Designing a nanobody against aminodeoxychorismate/anthranilate synthase component II

The target is bacterial aminodeoxychorismate/anthranilate synthase component II.

Target sequence: MPKKLLLIDNYDSFTYNLVQYFQALGLAVTVKRNDEITLAEAVDFLPDFLVFSPGPGTVENPDDIGVGPALFNAFRGKIPILGVCLGHQMMGHIFGGKIIKIEPQHGKRWPMKVLDKSGLFKDFNDTFEGMRYHSMVVEPGSFDEALKVTAVTDDGHQHIMAFEKPDEKLFAVQFHPESIGTKEGLKILENFIKS

Starting nanobody, numbered sequentially along the chain: EVQLVESGGGLVQPGGSLRLSCAASGGTSSDYAMGWFRQAPGKEREFVAAIIVRLDVKAYADSVKGRFTISADNSKNTAYLQMNSLKPEDTAVYYCAKRSRGSLSDWGQGTLVTVSS

Modelled complex:
Amino acid sequence: MPKKLLLIDNYDSFTYNLVQYFQALGLAVTVKRNDEITLAEAVDFLPDFLVFSPGPGTVENPDDIGVGPALFNAFRGKIPILGVCLGHQMMGHIFGGKIIKIEPQHGKRWPMKVLDKSGLFKDFNDTFEGMRYHSMVVEPGSFDEALKVTAVTDDGHQHIMAFEKPDEKLFAVQFHPESIGTKEGLKILENFIKS
Amino acid sequence: EVQLVESGGGLVQPGGSLRLSCAASGGTSSDYAMGWFRQAPGKEREFVAAIIVRLDVKAYADSVKGRFTISADNSKNTAYLQMNSLKPEDTAVYYCAKRSRGSLSDWGQGTLVTVSS
């Protein structure tokens, strides 16, 4: 039987791009909106992977992330977890990170600098391009040092674009690996499920 | 075929404790979830607690958080519900259920818990 991925949809317009990529990697993907599943139901589902989607909210409004924190806290260290965009910010926030505003990015391909090649960026060059759709980031240095920053924007700002905590099987990206503009996106998702 | 046997119910005073057991037979996989549910007279069966045994991932109903603890002993194929600080509203028949990949859970016969002065 294929491994099961539970995708928590934070009301993202493009959730099915993530679904299609994970299905192409051989996973059985189930999508539930962040207010349409309980922790009890997620436990009954028996997931092998947990993914938190992009979305239009903020992590500081509990309604915008719904059950996300409860699921994250229950499954962290037990199965691999990936947070994308809003999901990245939620995970950073749970580790004490401050979410700050930056100049909005409205679907821009951006050079990323890889800082660690042991997880999501295994077999990557030192730089790659990722699509950005966000106006907020996790402030550098504001979160638990146990999180390892693994990619930043390749510019003078060095905005956090990815962090990882391998001993808890945690991975998070601020950019959009599911976007066509992120050409190595499928490889990132493949590295996640093989972690 | 999986069979479930609940035990450990009884009469207890408010503030007391009980430990329920759910012994499963016929299963061979450690990749399953065990759940506890309860049904008071005239009410619908409601969720109490669940555990993914291999992962030790747990969920609780809000009404029991901090008072009840679910656990499992994989070597005995048994799940437990430690119930502390019991209240009269915890009075119910308690059922366990098992979920495995590709199979639906069966109910056990239940065990009665009565919390009364």

Every structure and binding outcome here is computed rather than measured.

Design 1. In which direction do tyrosine in place of Met34, lysine in place of Arg99 and proline in place of Arg101 push binding? The binder's Met34, in CDR1, has no lasting target contact, while its CDR3 arginines, 99 and 101, form salt bridges with target Asp44 and Asp48 respectively. Prediction: Sharply downward. No reliable bound structure emerges. Disturbing both bridges may be responsible, but the changes cannot be judged separately.

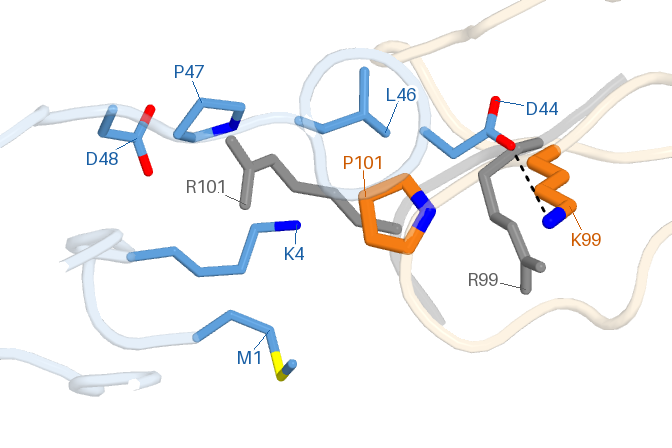
Proline at 101 and lysine at 99 near target Asp44 and Asp48, with old side chains gray, new ones orange and target residues blue. In every panel, a dashed line is a polar contact in that particular model; some don't hold up in repeat predictions, and the text doesn't count them.

Design 2. Are tyrosine in place of Leu55, isoleucine in place of Ala59 and phenylalanine in place of Arg99 bad news for binding? In CDR2, Leu55 rests on target Lys78 and Ala59 on target Leu39 and Ala40; Arg99 pairs with target Asp44. Prediction: Yes, very bad news. The complex becomes uncertain. Phenylalanine cannot form a salt bridge, and isoleucine may crowd a spot that accommodates alanine.

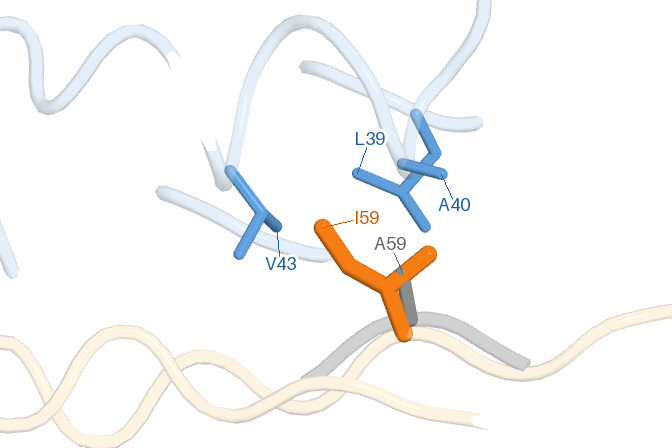
Isoleucine at 59, laid onto the earlier pose, beside target Leu39, Ala40 and Val43.

Design 3. Do tryptophan in place of Val57 and tryptophan in place of Arg101 improve recognition? Val57, in CDR2, sits against target Ala74, Phe75 and Lys78, and Arg101 pairs with target Asp48. Prediction: No, recognition worsens greatly. The binder finds no convincing position. A large ring probably overfills valine's space, though the lost charge could also matter.

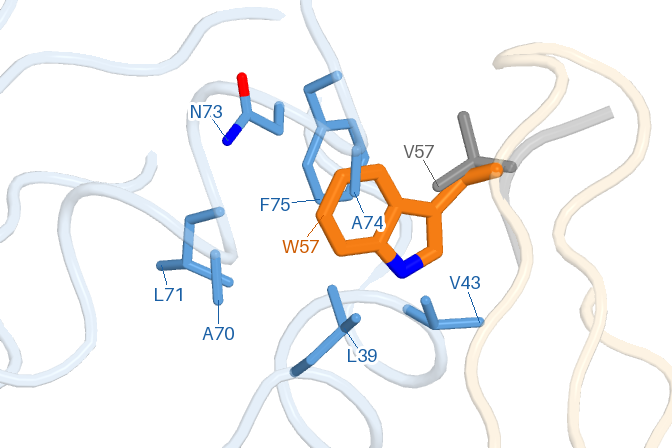
Tryptophan at 57, laid onto the earlier pose, near target Ala74 and Phe75.

Design 4. Is phenylalanine in place of Arg101, alone, an upgrade? The arginine reaches target Asp48 but also lies near the similarly positive target Lys4. Prediction: No, a downgrade. The ring leans on Lys4, the bridge disappears, and binder Leu55 stops packing against target Lys78. Here the salt bridge seems worth more than relief from repulsion.

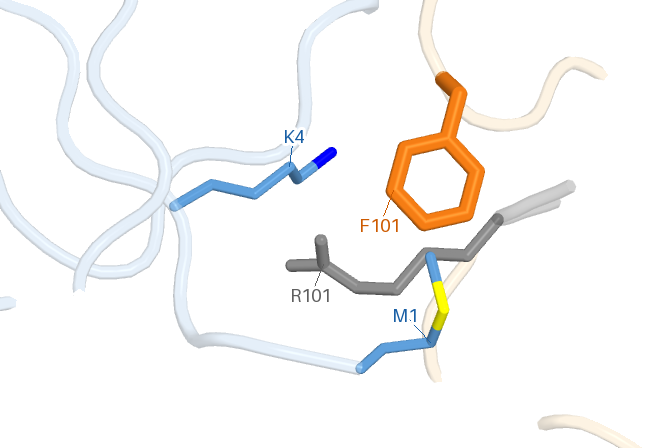
Phenylalanine at 101 near target Met1 and Lys4, with the old binder laid onto the new pose.

Design 5. Would isoleucine in place of Leu55, together with phenylalanine in place of Arg101, make the binder better? Leu55 meets target Lys78 through packing and a backbone hydrogen bond, and Arg101 bridges to target Asp48. Prediction: Probably not; it looks worse. Ile55 preserves leucine's contacts, and Phe101 lies against target Met1 and Lys4. The missing bridge is again the likely cost, so the starting design remains the current lead.

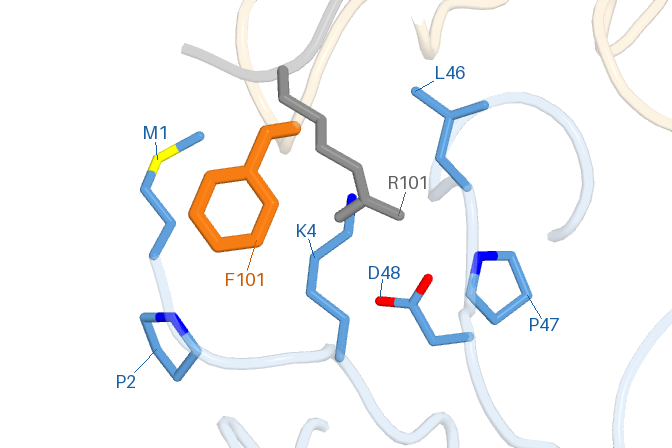
Phenylalanine at 101 near target Met1, Lys4 and Asp48.

Design 6. What is isoleucine in place of Leu55 likely to do on its own? Leucine's partner is target Lys78. Prediction: Likely enhance binding. Ile55 keeps the Lys78 contacts and adds target Phe75, while binder Ala33 now meets target Leu46. Branching closer to the backbone apparently suits this hydrophobic patch. This becomes the current lead.

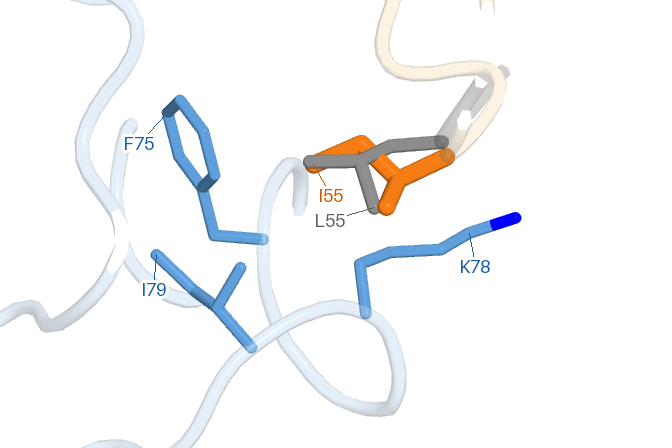
Isoleucine at 55 beside target Phe75, Lys78 and Ile79.

Design 7. Which way do valine in place of Ile51 and leucine in place of Val57 push binding? In CDR2, Ile51 only grazes target Val43, whereas Val57 nestles against target Ala74, Phe75 and Lys78. Prediction: Steeply downward. No trustworthy complex forms. Both designs that enlarge Val57 have fared badly, suggesting a tight space, although neither changes it alone.

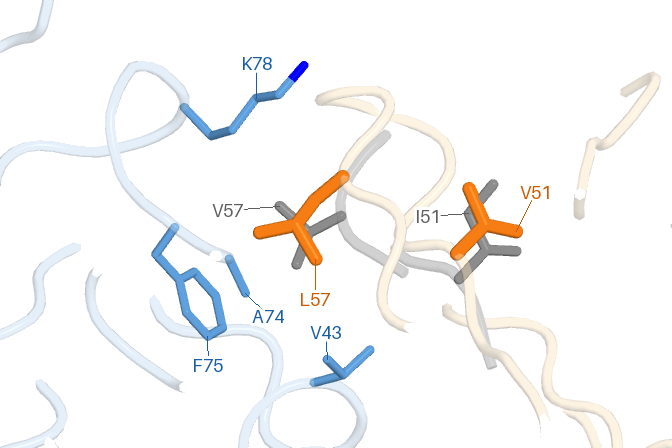
Leucine at 57 and valine at 51 near target Val43, Ala74, Phe75 and Lys78.

Design 8. Is it bad news to put tyrosine in place of Ile52, lysine in place of Arg99 and phenylalanine in place of Arg101? Ile52, in CDR2, covers target Val43, Leu46 and Phe75, and the arginines pair with target Asp44 and Asp48. Prediction: Yes, very bad news. The binding arrangement is left unresolved. Altering the hydrophobic contact and both charged anchors together may leave too little to position the binder.

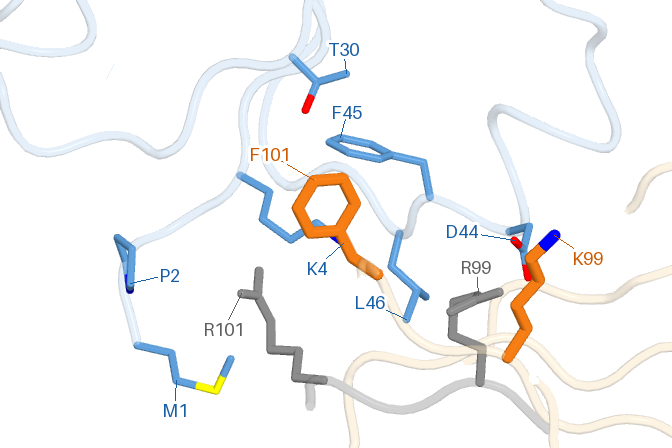
Phenylalanine at 101 and lysine at 99, laid onto the earlier pose, near target Lys4, Asp44 and Leu46.

Design 9. Do serine in place of Ala33, tyrosine in place of Ile52 and lysine in place of Arg99 improve recognition? Ala33, in CDR1, touches target Leu46; Ile52 covers target Val43, Leu46 and Phe75; Arg99 grips target Asp44. Prediction: Yes, recognition improves. Ser33 contacts Val43 and hydrogen-bonds to Asp44, which Lys99 only brushes. Tyr52 lies along target Leu46 and Pro47, hydrogen-bonding to the Pro47 backbone, and binder Arg54 gains a salt bridge with target Asp48.

Tyr52 and Lys99 also appeared in design 8, so their surroundings matter: serine may take over at Asp44, and retaining Arg101 may help. All three changes enter the current lead.

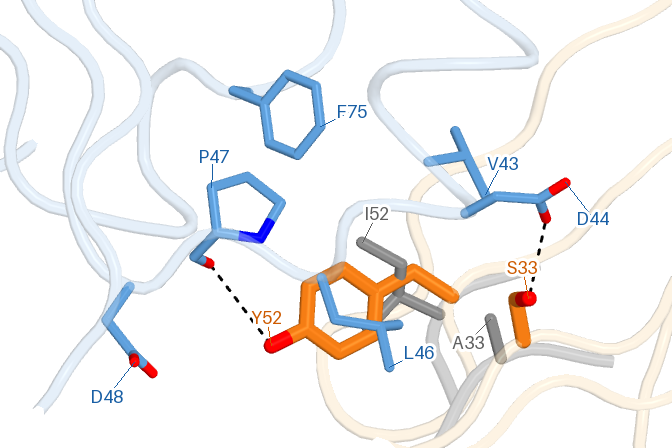
Tyrosine at 52 and serine at 33 near target Val43, Asp44, Leu46 and Pro47.

Design 10. Is lysine in place of Arg54 an upgrade? This CDR2 arginine forms a salt bridge with target Asp48. Prediction: No, more of a sidegrade. Lysine hardly reaches Asp48, and binder Tyr52 loses its hydrogen bond to target Pro47. These losses cost surprisingly little, perhaps because binder Arg101 also serves Asp48. The current lead keeps Arg54.

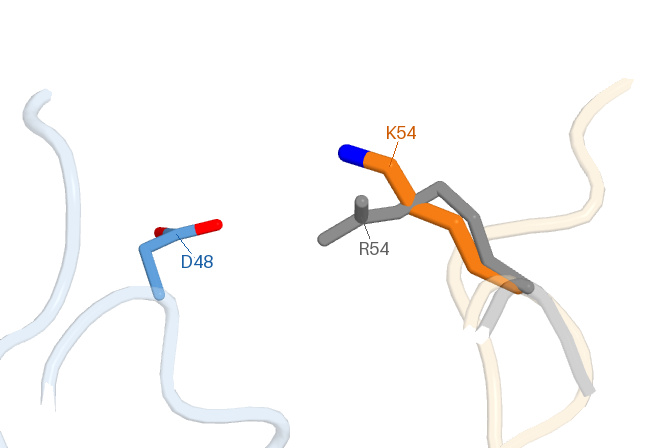
Lysine at 54 near target Asp48.

Design 11. Would tryptophan in place of Ile55 and threonine in place of Arg101 make the binder better? Ile55 now contacts target Phe75, Lys78 and Ile79. Arg101 touches target Lys4 and Leu46 and bridges to Asp48. Prediction: Probably not; it looks worse. Trp55 gives up Phe75 and the backbone bond to Lys78, Thr101 makes only glancing contact, and binder Arg54 also releases Asp48. New salt bridges, from binder Asp31 to target Lys4 and binder Asp56 to target Lys78, apparently cannot compensate.

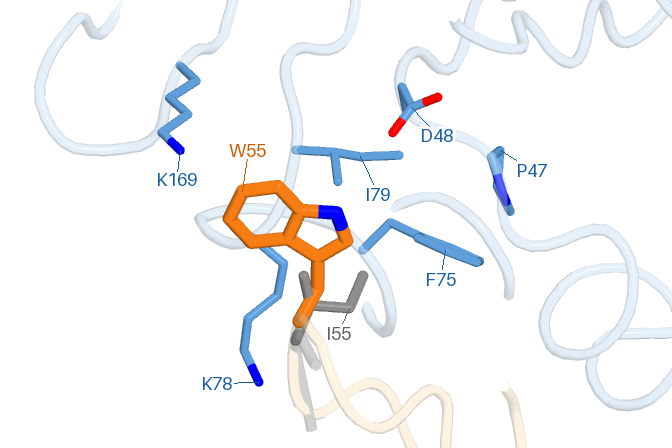
Tryptophan at 55 near target Phe75, Lys78 and Ile79.

Design 12. What are phenylalanine in place of Arg101 and lysine in place of Ser105 likely to do? Arg101 pairs with target Asp48 while lying close to positive target Lys4. Ser105, also in CDR3, has no consistent partner. Prediction: Likely enhance binding. Phe101 settles on target Lys4 and Ala28, and Lys105 forms a salt bridge with target Asp44. Binder Asp31 pairs with Lys4, though it also approaches negative Asp48.

Why might phenylalanine work here after designs 4 and 5? Binder Arg54 now covers Asp48, plausibly making Arg101 dispensable. Lys105 could equally supply the gain, since it is never tried alone. Both changes join the current lead.

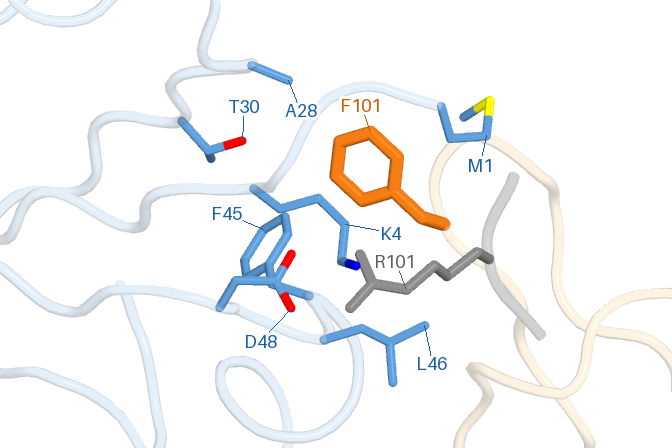
Phenylalanine at 101 near target Lys4, Ala28, Leu46 and Asp48.

Design 13. In which direction does isoleucine in place of Tyr52, restoring the original residue, push binding? Tyrosine packs against target Leu46 and Pro47 and hydrogen-bonds to their backbone. Prediction: Downward. Isoleucine returns to target Val43, Leu46 and Phe75, but its side chain cannot hydrogen-bond. Binder Ser33 and Ile55 also lose packing, while binder Asp31 and Asp56 gain contacts. Tyrosine's combination of ring and hydroxyl seems to fit this target loop better.

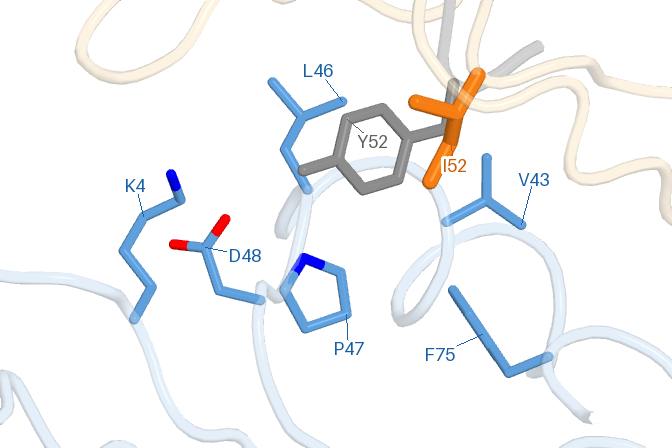
Isoleucine at 52 near target Val43, Leu46, Pro47 and Phe75.

Design 14. Are glycine in place of Ser33 and leucine in place of Tyr52 bad news? Ser33 touches target Val43 and hydrogen-bonds to Asp44, while Tyr52 holds the target's Leu46 and Pro47. Prediction: Yes, very bad news. No dependable bound structure remains. Both hydroxyls are gone, and glycine may loosen CDR1, but the blame cannot be divided.

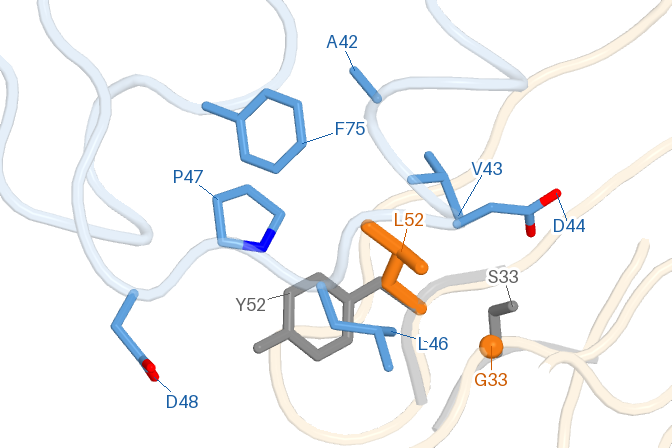
Leucine at 52 and glycine at 33, laid onto the earlier pose, near target Val43, Asp44, Leu46 and Pro47.

Design 15. Does valine in place of Ile51, by itself, improve recognition? Ile51 just skims target Val43. Prediction: No; recognition is essentially unaffected. Valine skims it too, and binder Asp56 loses a backbone hydrogen bond to target Lys78 without evident cost. This tolerance points toward Leu57 as the trouble in design 7, although the background differs. The current lead keeps Ile51.

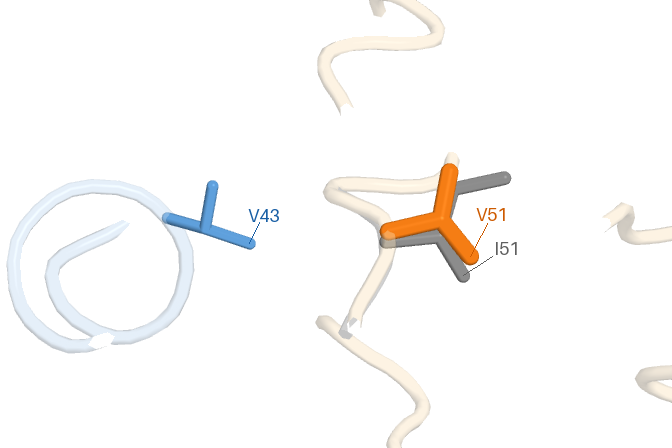
Valine at 51 near target Val43.

The best overall is design 12, carrying Ser33, Tyr52, Ile55, Lys99, Phe101 and Lys105. It is predicted to bind far better than the start, through a confidently modelled interface.

Final sequence: EVQLVESGGGLVQPGGSLRLSCAASGGTSSDYSMGWFRQAPGKEREFVAAIYVRIDVKAYADSVKGRFTISADNSKNTAYLQMNSLKPEDTAVYYCAKKSFGSLKDWGQGTLVTVSS

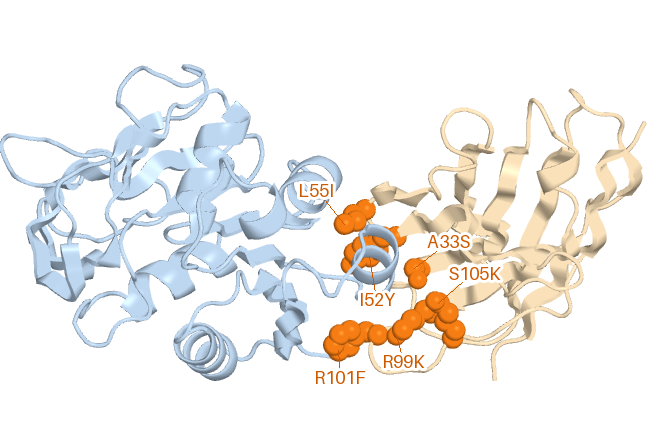
The final complex, with the target pale blue, the binder pale orange and side chains that differ from the start as orange spheres.

What does this target want? The predictions favor compact hydrophobic side chains against its helices and neighboring loop: binder Ile55 on target Phe75, Lys78 and Ile79, Val57 on Ala74, Phe75 and Lys78, and Ala59 on Leu39 and Ala40, with framework Phe47 also on Ala40. Tyrosine at binder position 52 suits the target's Leu46 and Pro47, offering both packing and hydrogen bonding. Isolated changes support Ile55 and Tyr52 most directly.

The predictions also favor polar or positive partners for the target's aspartates: binder Ser33 and Lys105 at Asp44, with Lys99 alongside, and Arg54 at Asp48. Around target Lys4, binder Asp31 supplies the opposite charge and Phe101 a nonpolar face, though that ring appears in an improved design only alongside Lys105 and with Asp48 otherwise paired.

They argue against leaving either aspartate without a partner, stripping the hydroxyls from binder positions 33 and 52, or adding bulk at 55, 57 and 59, although that last warning rests entirely on combined changes.